The chemical problem at this site on fluorescence recovery protein is a largely helical surface where acidic and basic side chains sit among hydrophobic ones. A binder has to cover the greasy parts without burying charges that have no partner.

Target: MMQVSEITWTETEKEIAQQAFKKAYDREIMALIDYVQDQSDKIAKIEDVWYLHDFLSARRHQIDGKYDYRYSVLLFVFAQLLKEGWLYLEDIQGLEREKVSKISALSRM

Starting antibody Fv: VH: EVQLQQSGPELVKPGASVKISCKASGYTSPIIIINWMKQSPEKSLEWIGEIILGTGVTTDNQKFKAKATLTVDKSSSTAYMQLKSLTSEDSAVYYCARRRRMYWGQGTSVTVSS VL: DIVLTQSPASLAVSLGQRATISCRASESVSGGYGIRLQWYQQKPGQPPKVLIYAASNLDSGVPARFSGSGSGTDFSLNIHPVEEDDIAMYFCQQRYGSFSTFGGGTKLEIK

Computed backbone of the complex, before any changes:
Amino acid sequence: MMQVSEITWTETEKEIAQQAFKKAYDREIMALIDYVQDQSDKIAKIEDVWYLHDFLSARRHQIDGKYDYRYSVLLFVFAQLLKEGWLYLEDIQGLEREKVSKISALSRM
Amino acid sequence: EVQLQQSGPELVKPGASVKISCKASGYTSPIIIINWMKQSPEKSLEWIGEIILGTGVTTDNQKFKAKATLTVDKSSSTAYMQLKSLTSEDSAVYYCARRRRMYWGQGTSVTVSS
Amino acid sequence: DIVLTQSPASLAVSLGQRATISCRASESVSGGYGIRLQWYQQKPGQPPKVLIYAASNLDSGVPARFSGSGSGTDFSLNIHPVEEDDIAMYFCQQRYGSFSTFGGGTKLEIK
């Protein structure tokens, strides 16, 4: 039965979750910075500038909404980050096995 | 116009340590990220890690965490890599490179003689 | 770790012909931030030199006879026409994963 119940996080799990969340965030931000640098080197006309502006605006909204560090939704956040390739299973292996299994199953949806 | 100048060749005995330098010059950006690579005699390349010159913050390849330590001297814009407990398997050319576009230094040959 | 498998390990091509070097990634290196795959040329005694970034963009000063293509997990470097100056080792690199990895290299020779 896949009913949502209150999820408890031990202090050890909170430390693991904080580190995993930060690692995923840093990976995405580094990819964003690399992309901006590559696109900036190709700017030749004003349309290239407006493209980069629009891309960054949309991506900032996505990042601000996706990286939500509230324990009530954290399994879903991790599932999304796993699906997108910013989080790896080894980053969260110290979590309770049931939590890891739920995150993995959710990432496939 | 960006230049990375590495320290010269090292010939060392097994069990010793060596510290390789990488001095960055020719740019005005306050934030430079230096990557370190090992190239073995069979020509394979491995990424060791990276360090931010301005802060000393590192990202390390776990394979090299016990072998290599990355540091910086902010005042001289110099990155360092220390290799410890050297064995013949550590004999290689070691490169530093700027993360952006991966422009590489000239390399530092390390030879561990038995 | 994202494993990059280059093929062939060694390639001999006649002057003026086409050389094609393959790089296959164990996981996708394409995403919302572009394709995070680069190609390098390394001549004996020299550091690697960037040829191609983001899978298909020529770095400054690289001749147009070099080209890159691919997405996801399958990538190619093409050299056409092959010239004597192209004798070198060629490597792919990914910067998508948590840390960077390189392909095993391909040695290009002239027949």

Nothing here has been assayed: the structures and all effects on binding are model predictions. Numbering runs sequentially along each chain, and binder residues are marked VH or VL. Each design is compared with the parent, meaning the best one so far.

The first change is VH R101→H, at a CDR-H3 arginine that forms salt bridges with target D38 and D41. With it, the binder is expected to bind about as tightly. Histidine hydrogen-bonds to D41, and VH R100 gains a hydrogen bond to target Q37, which may offset the lost ion pairs. The parent stays.

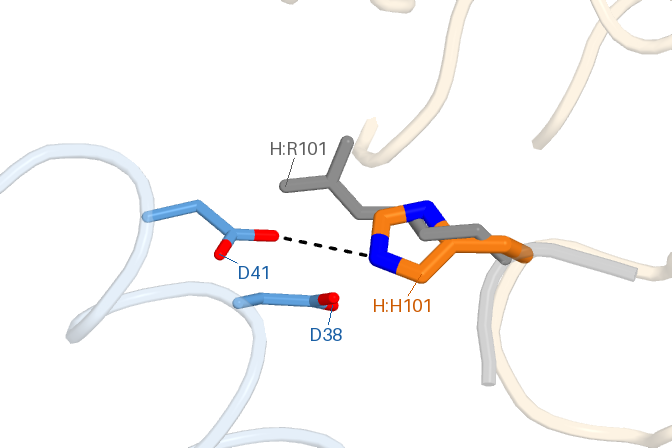
VH R101→H beside target D38 and D41, with the old side chain gray, the new one orange and target residues blue. Throughout, dashed lines are the polar contacts of just the one model drawn; the text goes by what most predictions agree on, which may be fewer bonds.

VL S98→A alters a CDR-L3 serine that rests against target Y88 and makes a backbone hydrogen bond with it. If I had to sum up the prediction in a word, it'd be better. Alanine contacts target R27, though that alone hardly explains the gain. This becomes the parent.

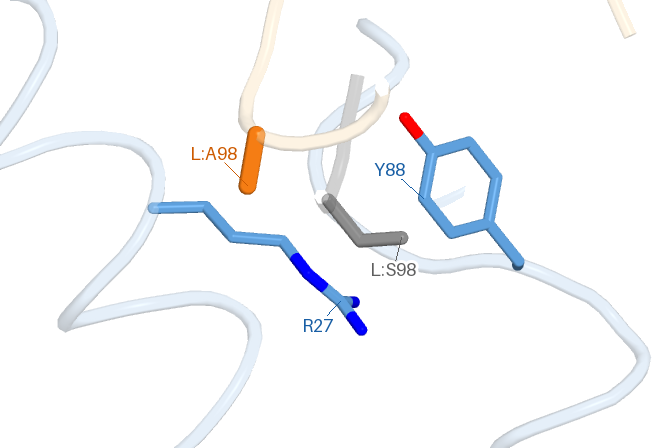
VL S98→A with target R27 and Y88.

Next comes VL R36→H/G97→D. The CDR-L1 arginine touches target A31 and pairs with D34, while the CDR-L3 glycine grazes target Y88. This binder is predicted to engage the target far less tightly than the parent, and is dropped. Its pose is too uncertain to read contacts from. Losing an ion pair or crowding the loop with an acid could each be responsible.

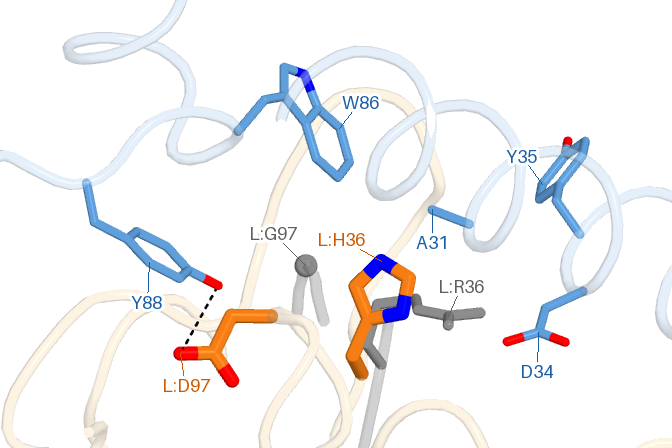
VL R36→H/G97→D with target A31, D34, Y35, W86 and Y88.

VL F99→R replaces a CDR-L3 phenylalanine that has no consistent target contact. With this change, the binder is expected to bind more tightly. Arginine lies against target Y88, makes a backbone hydrogen bond with it and forms a salt bridge with E90. A long chain with a positive tip seems well suited to a ring with an acid beside it. The change is carried forward.

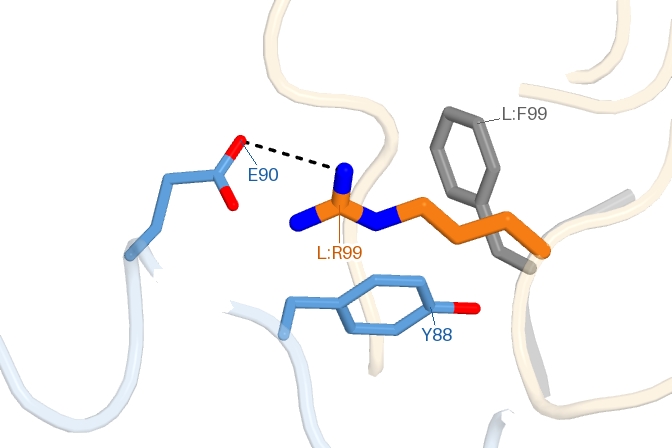
VL F99→R with target Y88 and E90.

VL Y96→F/R99→G removes that arginine, along with the hydroxyl of a CDR-L3 tyrosine that hydrogen-bonds to the backbone of target E84. In a word, the prediction is worse, and by a lot. Phenylalanine only brushes E84, glycine holds nothing steadily, and VL A98 loses the contact and backbone hydrogen bond it has with target Y88 in the parent. The loop appears to let go, though I can't divide the blame. The parent stands.

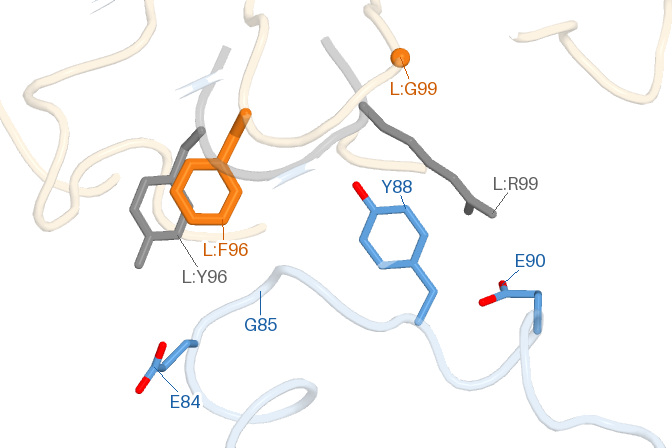
VL Y96→F/R99→G with target E84, G85, Y88 and E90.

VH T28→N changes a CDR-H1 residue with no lasting hold on the target. The resulting binder is predicted to engage about as tightly as the parent. Asparagine makes no steady contact either, so the position probably matters little, even though VH Q62 now touches target E90. It isn't kept.

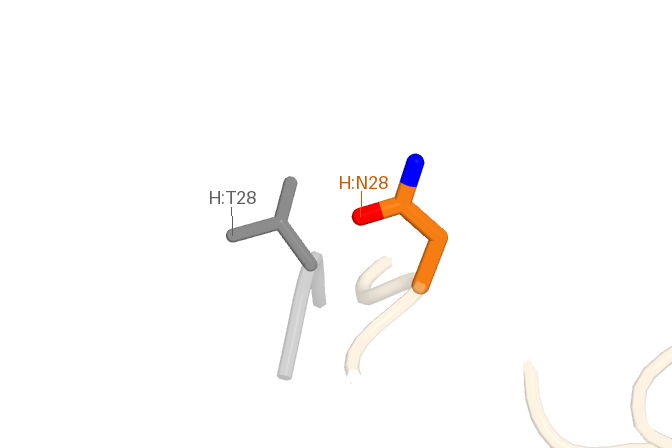
VH T28→N, with the old binder overlaid on the new pose and no target residue near enough to draw.

In VH I32→L/VL G32→V, the CDR-H1 isoleucine has no regular contact, and the CDR-L1 glycine makes a backbone hydrogen bond with target R59. With the pair, binding is expected to be tighter. Valine nestles against target F55 and R59, while leucine still has no steady partner. VH R100 also gains a salt bridge with target D38, and VL R36 loosens from A31 and D34. The added hydrophobic contact is a plausible cause, but neither change is tested alone. Both enter the parent.

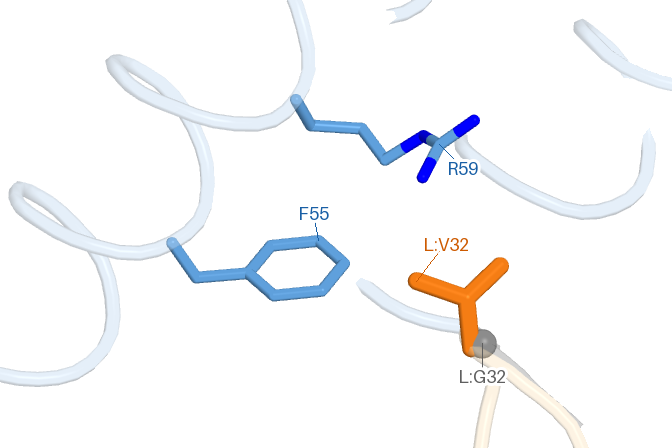
VL G32→V with target F55 and R59.

VL A98→S restores the original serine. By now the alanine touches target R27 and Y88 and makes backbone hydrogen bonds with G85 and Y88. My word for this prediction is neutral. Serine keeps all of those interactions, which suggests that either small residue fits and that alanine's earlier advantage depends on context. Alanine stays.

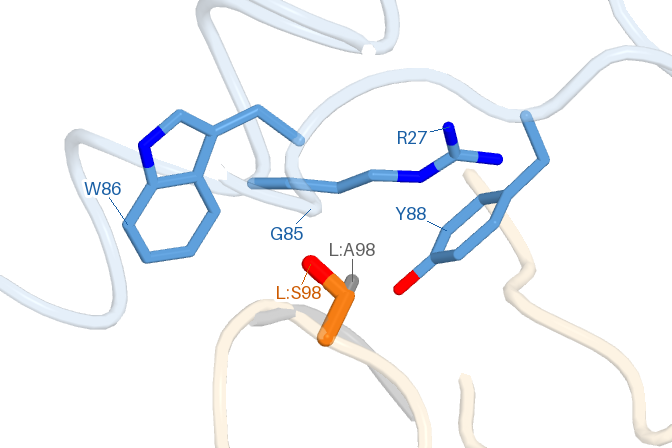
VL A98→S with target R27, G85, W86 and Y88.

VH I33→V/T55→S trims a CDR-H1 isoleucine that touches target M30 and a CDR-H2 threonine with no stable contact. The binder bearing both is predicted to engage more tightly than the parent. Valine still meets M30, and serine just reaches target K22 and D26. Meanwhile VH L32, I52 and V57 gain contacts with target M30, D26 and K23 respectively, although VH I31 leaves target I33. Perhaps the smaller side chains let both loops settle against the helix. This is the new parent.

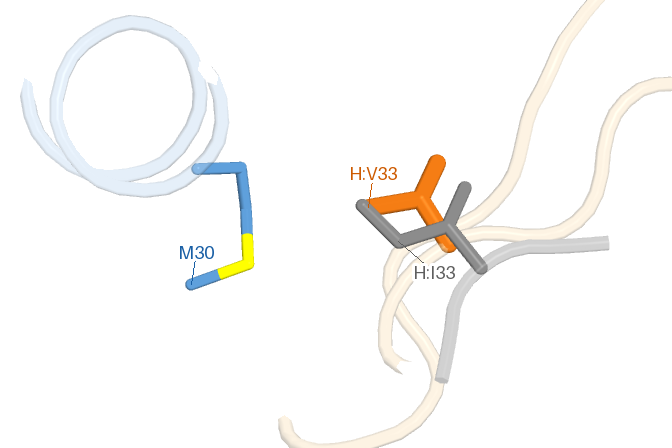
VH I33→V with target M30.

VH L32→D puts an acid in place of the leucine, which now leans on target M30 and I33. With it, the binder is expected to bind less tightly. Aspartate makes no steady contact, and VH R99 loses its hydrogen bond to the M30 backbone. VH V57 and T59 also slip off target D26 and Y88. A carboxylate is costly to strip of water and is probably a poor match for this greasy patch, so leucine stays.

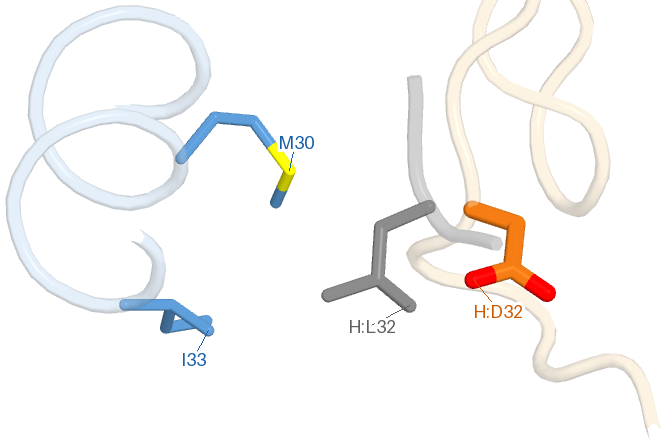
VH L32→D with target M30 and I33.

VH V33→A/VL Y33→F shortens the valine on target M30 and removes a hydroxyl in CDR-L1. That tyrosine hydrogen-bonds to target E28 and R59, with its ring among L32, Y35, F55 and W86. I'd sum up the predicted effect as neutral. Alanine loses M30, while phenylalanine keeps the ring contacts and adds target A31. The ring may matter more than the hydroxyl, though gains elsewhere, such as a hydrogen bond from VH S55 to target D26, could mask a cost. The parent is unchanged.

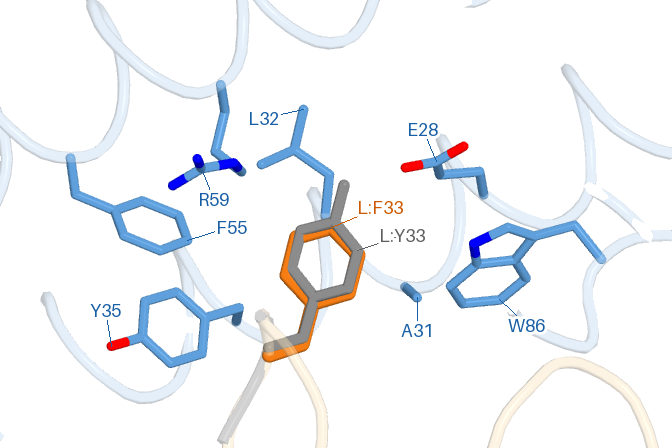
VL Y33→F with target E28, A31, L32, Y35, F55, R59 and W86.

VH R101→N/VL G97→Y replaces the arginine paired with target D38 and D41, plus a glycine that skims the target from E84 to Y88. This binder is predicted to engage less tightly than the parent and is set aside. Asparagine hardly reaches the acids. Tyrosine contacts target E84 and G85, but VL Y96 loses E84 and VL A98 loses its backbone bond to G85. Since histidine is tolerated at VH 101, I suspect crowding in CDR-L3, though asparagine may contribute too.

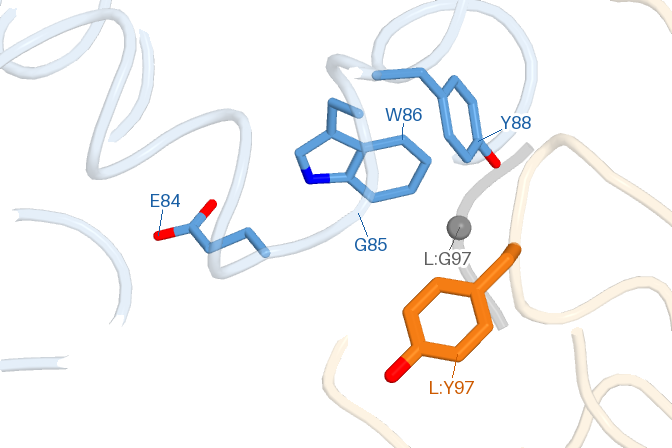
VL G97→Y with target E84, G85, W86 and Y88.

VL V32→Q/A98→F changes the valine against target F55 and R59, and the alanine whose backbone bonds to G85 and Y88. With these, the binder is expected to bind far less tightly. Glutamine trades the hydrophobic contact for hydrogen bonds to target R59 and E84. Phenylalanine touches R27 and Y88, but the backbone bonds there are gone, and VH L32, I52 and V57 lose contacts too. The bulkier pair may shift the whole Fv. Neither is kept.

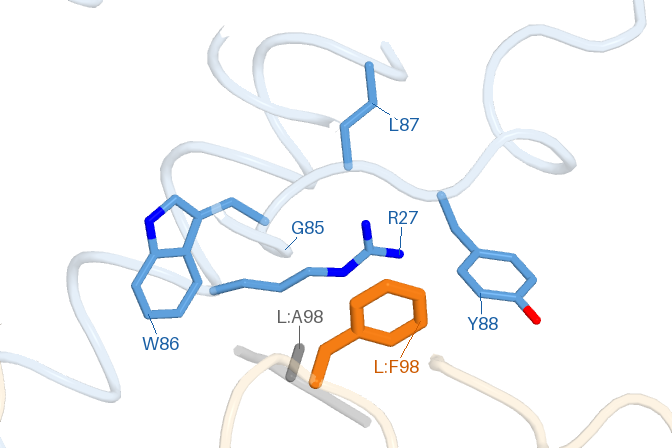
VL A98→F with target R27, G85, W86, L87 and Y88.

VH T58→I alters a CDR-H2 residue that makes a backbone hydrogen bond with target R27. In a word, the prediction is neutral. Isoleucine preserves that bond, presumably because it doesn't depend on the side chain. Threonine stays.

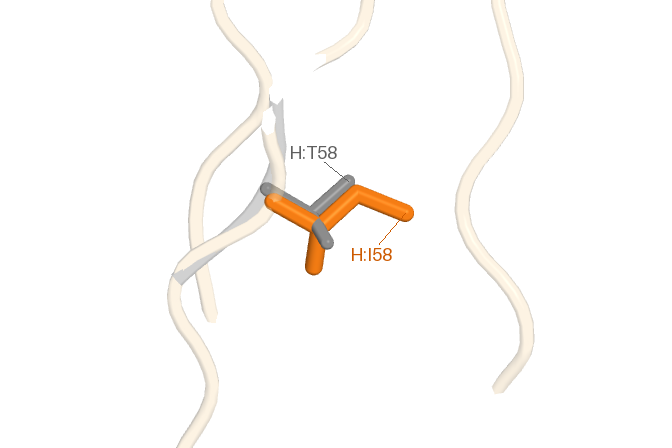
VH T58→I, with no target residue close enough to draw.

VH R100→N/VL A98→F pairs the same alanine replacement with a change at a CDR-H3 arginine. That arginine lies along target D34, hydrogen-bonds to Q37 and forms salt bridges with D38 and D41. The binder bearing both is predicted to engage less tightly than the parent. Asparagine keeps only Q37, and phenylalanine retains the backbone bond with Y88 but again loses the one with G85. Lost charge and added bulk could both matter, and the parent stands.

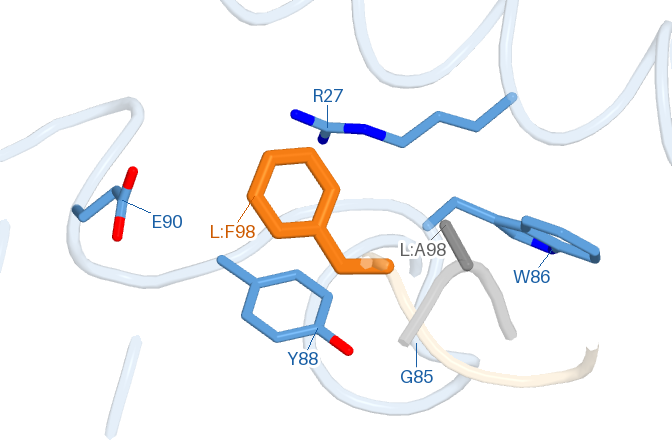
VL A98→F with target R27, G85, W86, Y88 and E90.

The best design overall carries VH I32→L/I33→V/T55→S and VL G32→V/S98→A/F99→R. It is predicted to bind far more tightly than the start, with a confidently modelled interface.

Its sequence: VH: EVQLQQSGPELVKPGASVKISCKASGYTSPILVINWMKQSPEKSLEWIGEIILGSGVTTDNQKFKAKATLTVDKSSSTAYMQLKSLTSEDSAVYYCARRRRMYWGQGTSVTVSS VL: DIVLTQSPASLAVSLGQRATISCRASESVSGVYGIRLQWYQQKPGQPPKVLIYAASNLDSGVPARFSGSGSGTDFSLNIHPVEEDDIAMYFCQQRYGARSTFGGGTKLEIK

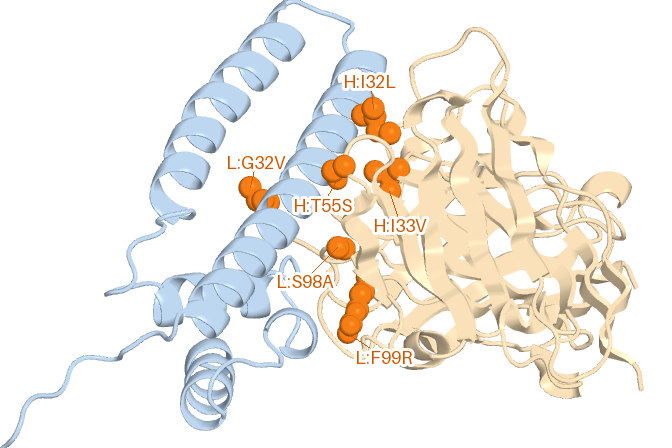
The whole final complex, with the target pale blue, the binder pale orange and side chains that differ from the start as orange spheres.

The predictions favor positive charge facing the target's acids: VH R99 at D34, VH R100 and R101 at D38 and D41, and VL R99 at E90, although VH 101 also accepts histidine. They favor modest hydrophobic side chains at VH 32 and 33 over target M30, and at VL 32 against F55 and R59. VL 33 appears to need an aromatic ring, with or without a hydroxyl, among target L32, Y35, F55 and W86.

In CDR-L3, they favor tyrosine at VL 96, glycine at 97 and alanine or serine at 98, which lets the backbone pair with target G85 and Y88. VH 28 and 58 look tolerant. The clearest thing to avoid is an acid at VH 32. I would also avoid bulk or an acid at VL 97, a large ring at VL 98, glutamine at VL 32, and losing the arginine at VH 100, VL 36 or VL 99, though those warnings all rest on paired changes.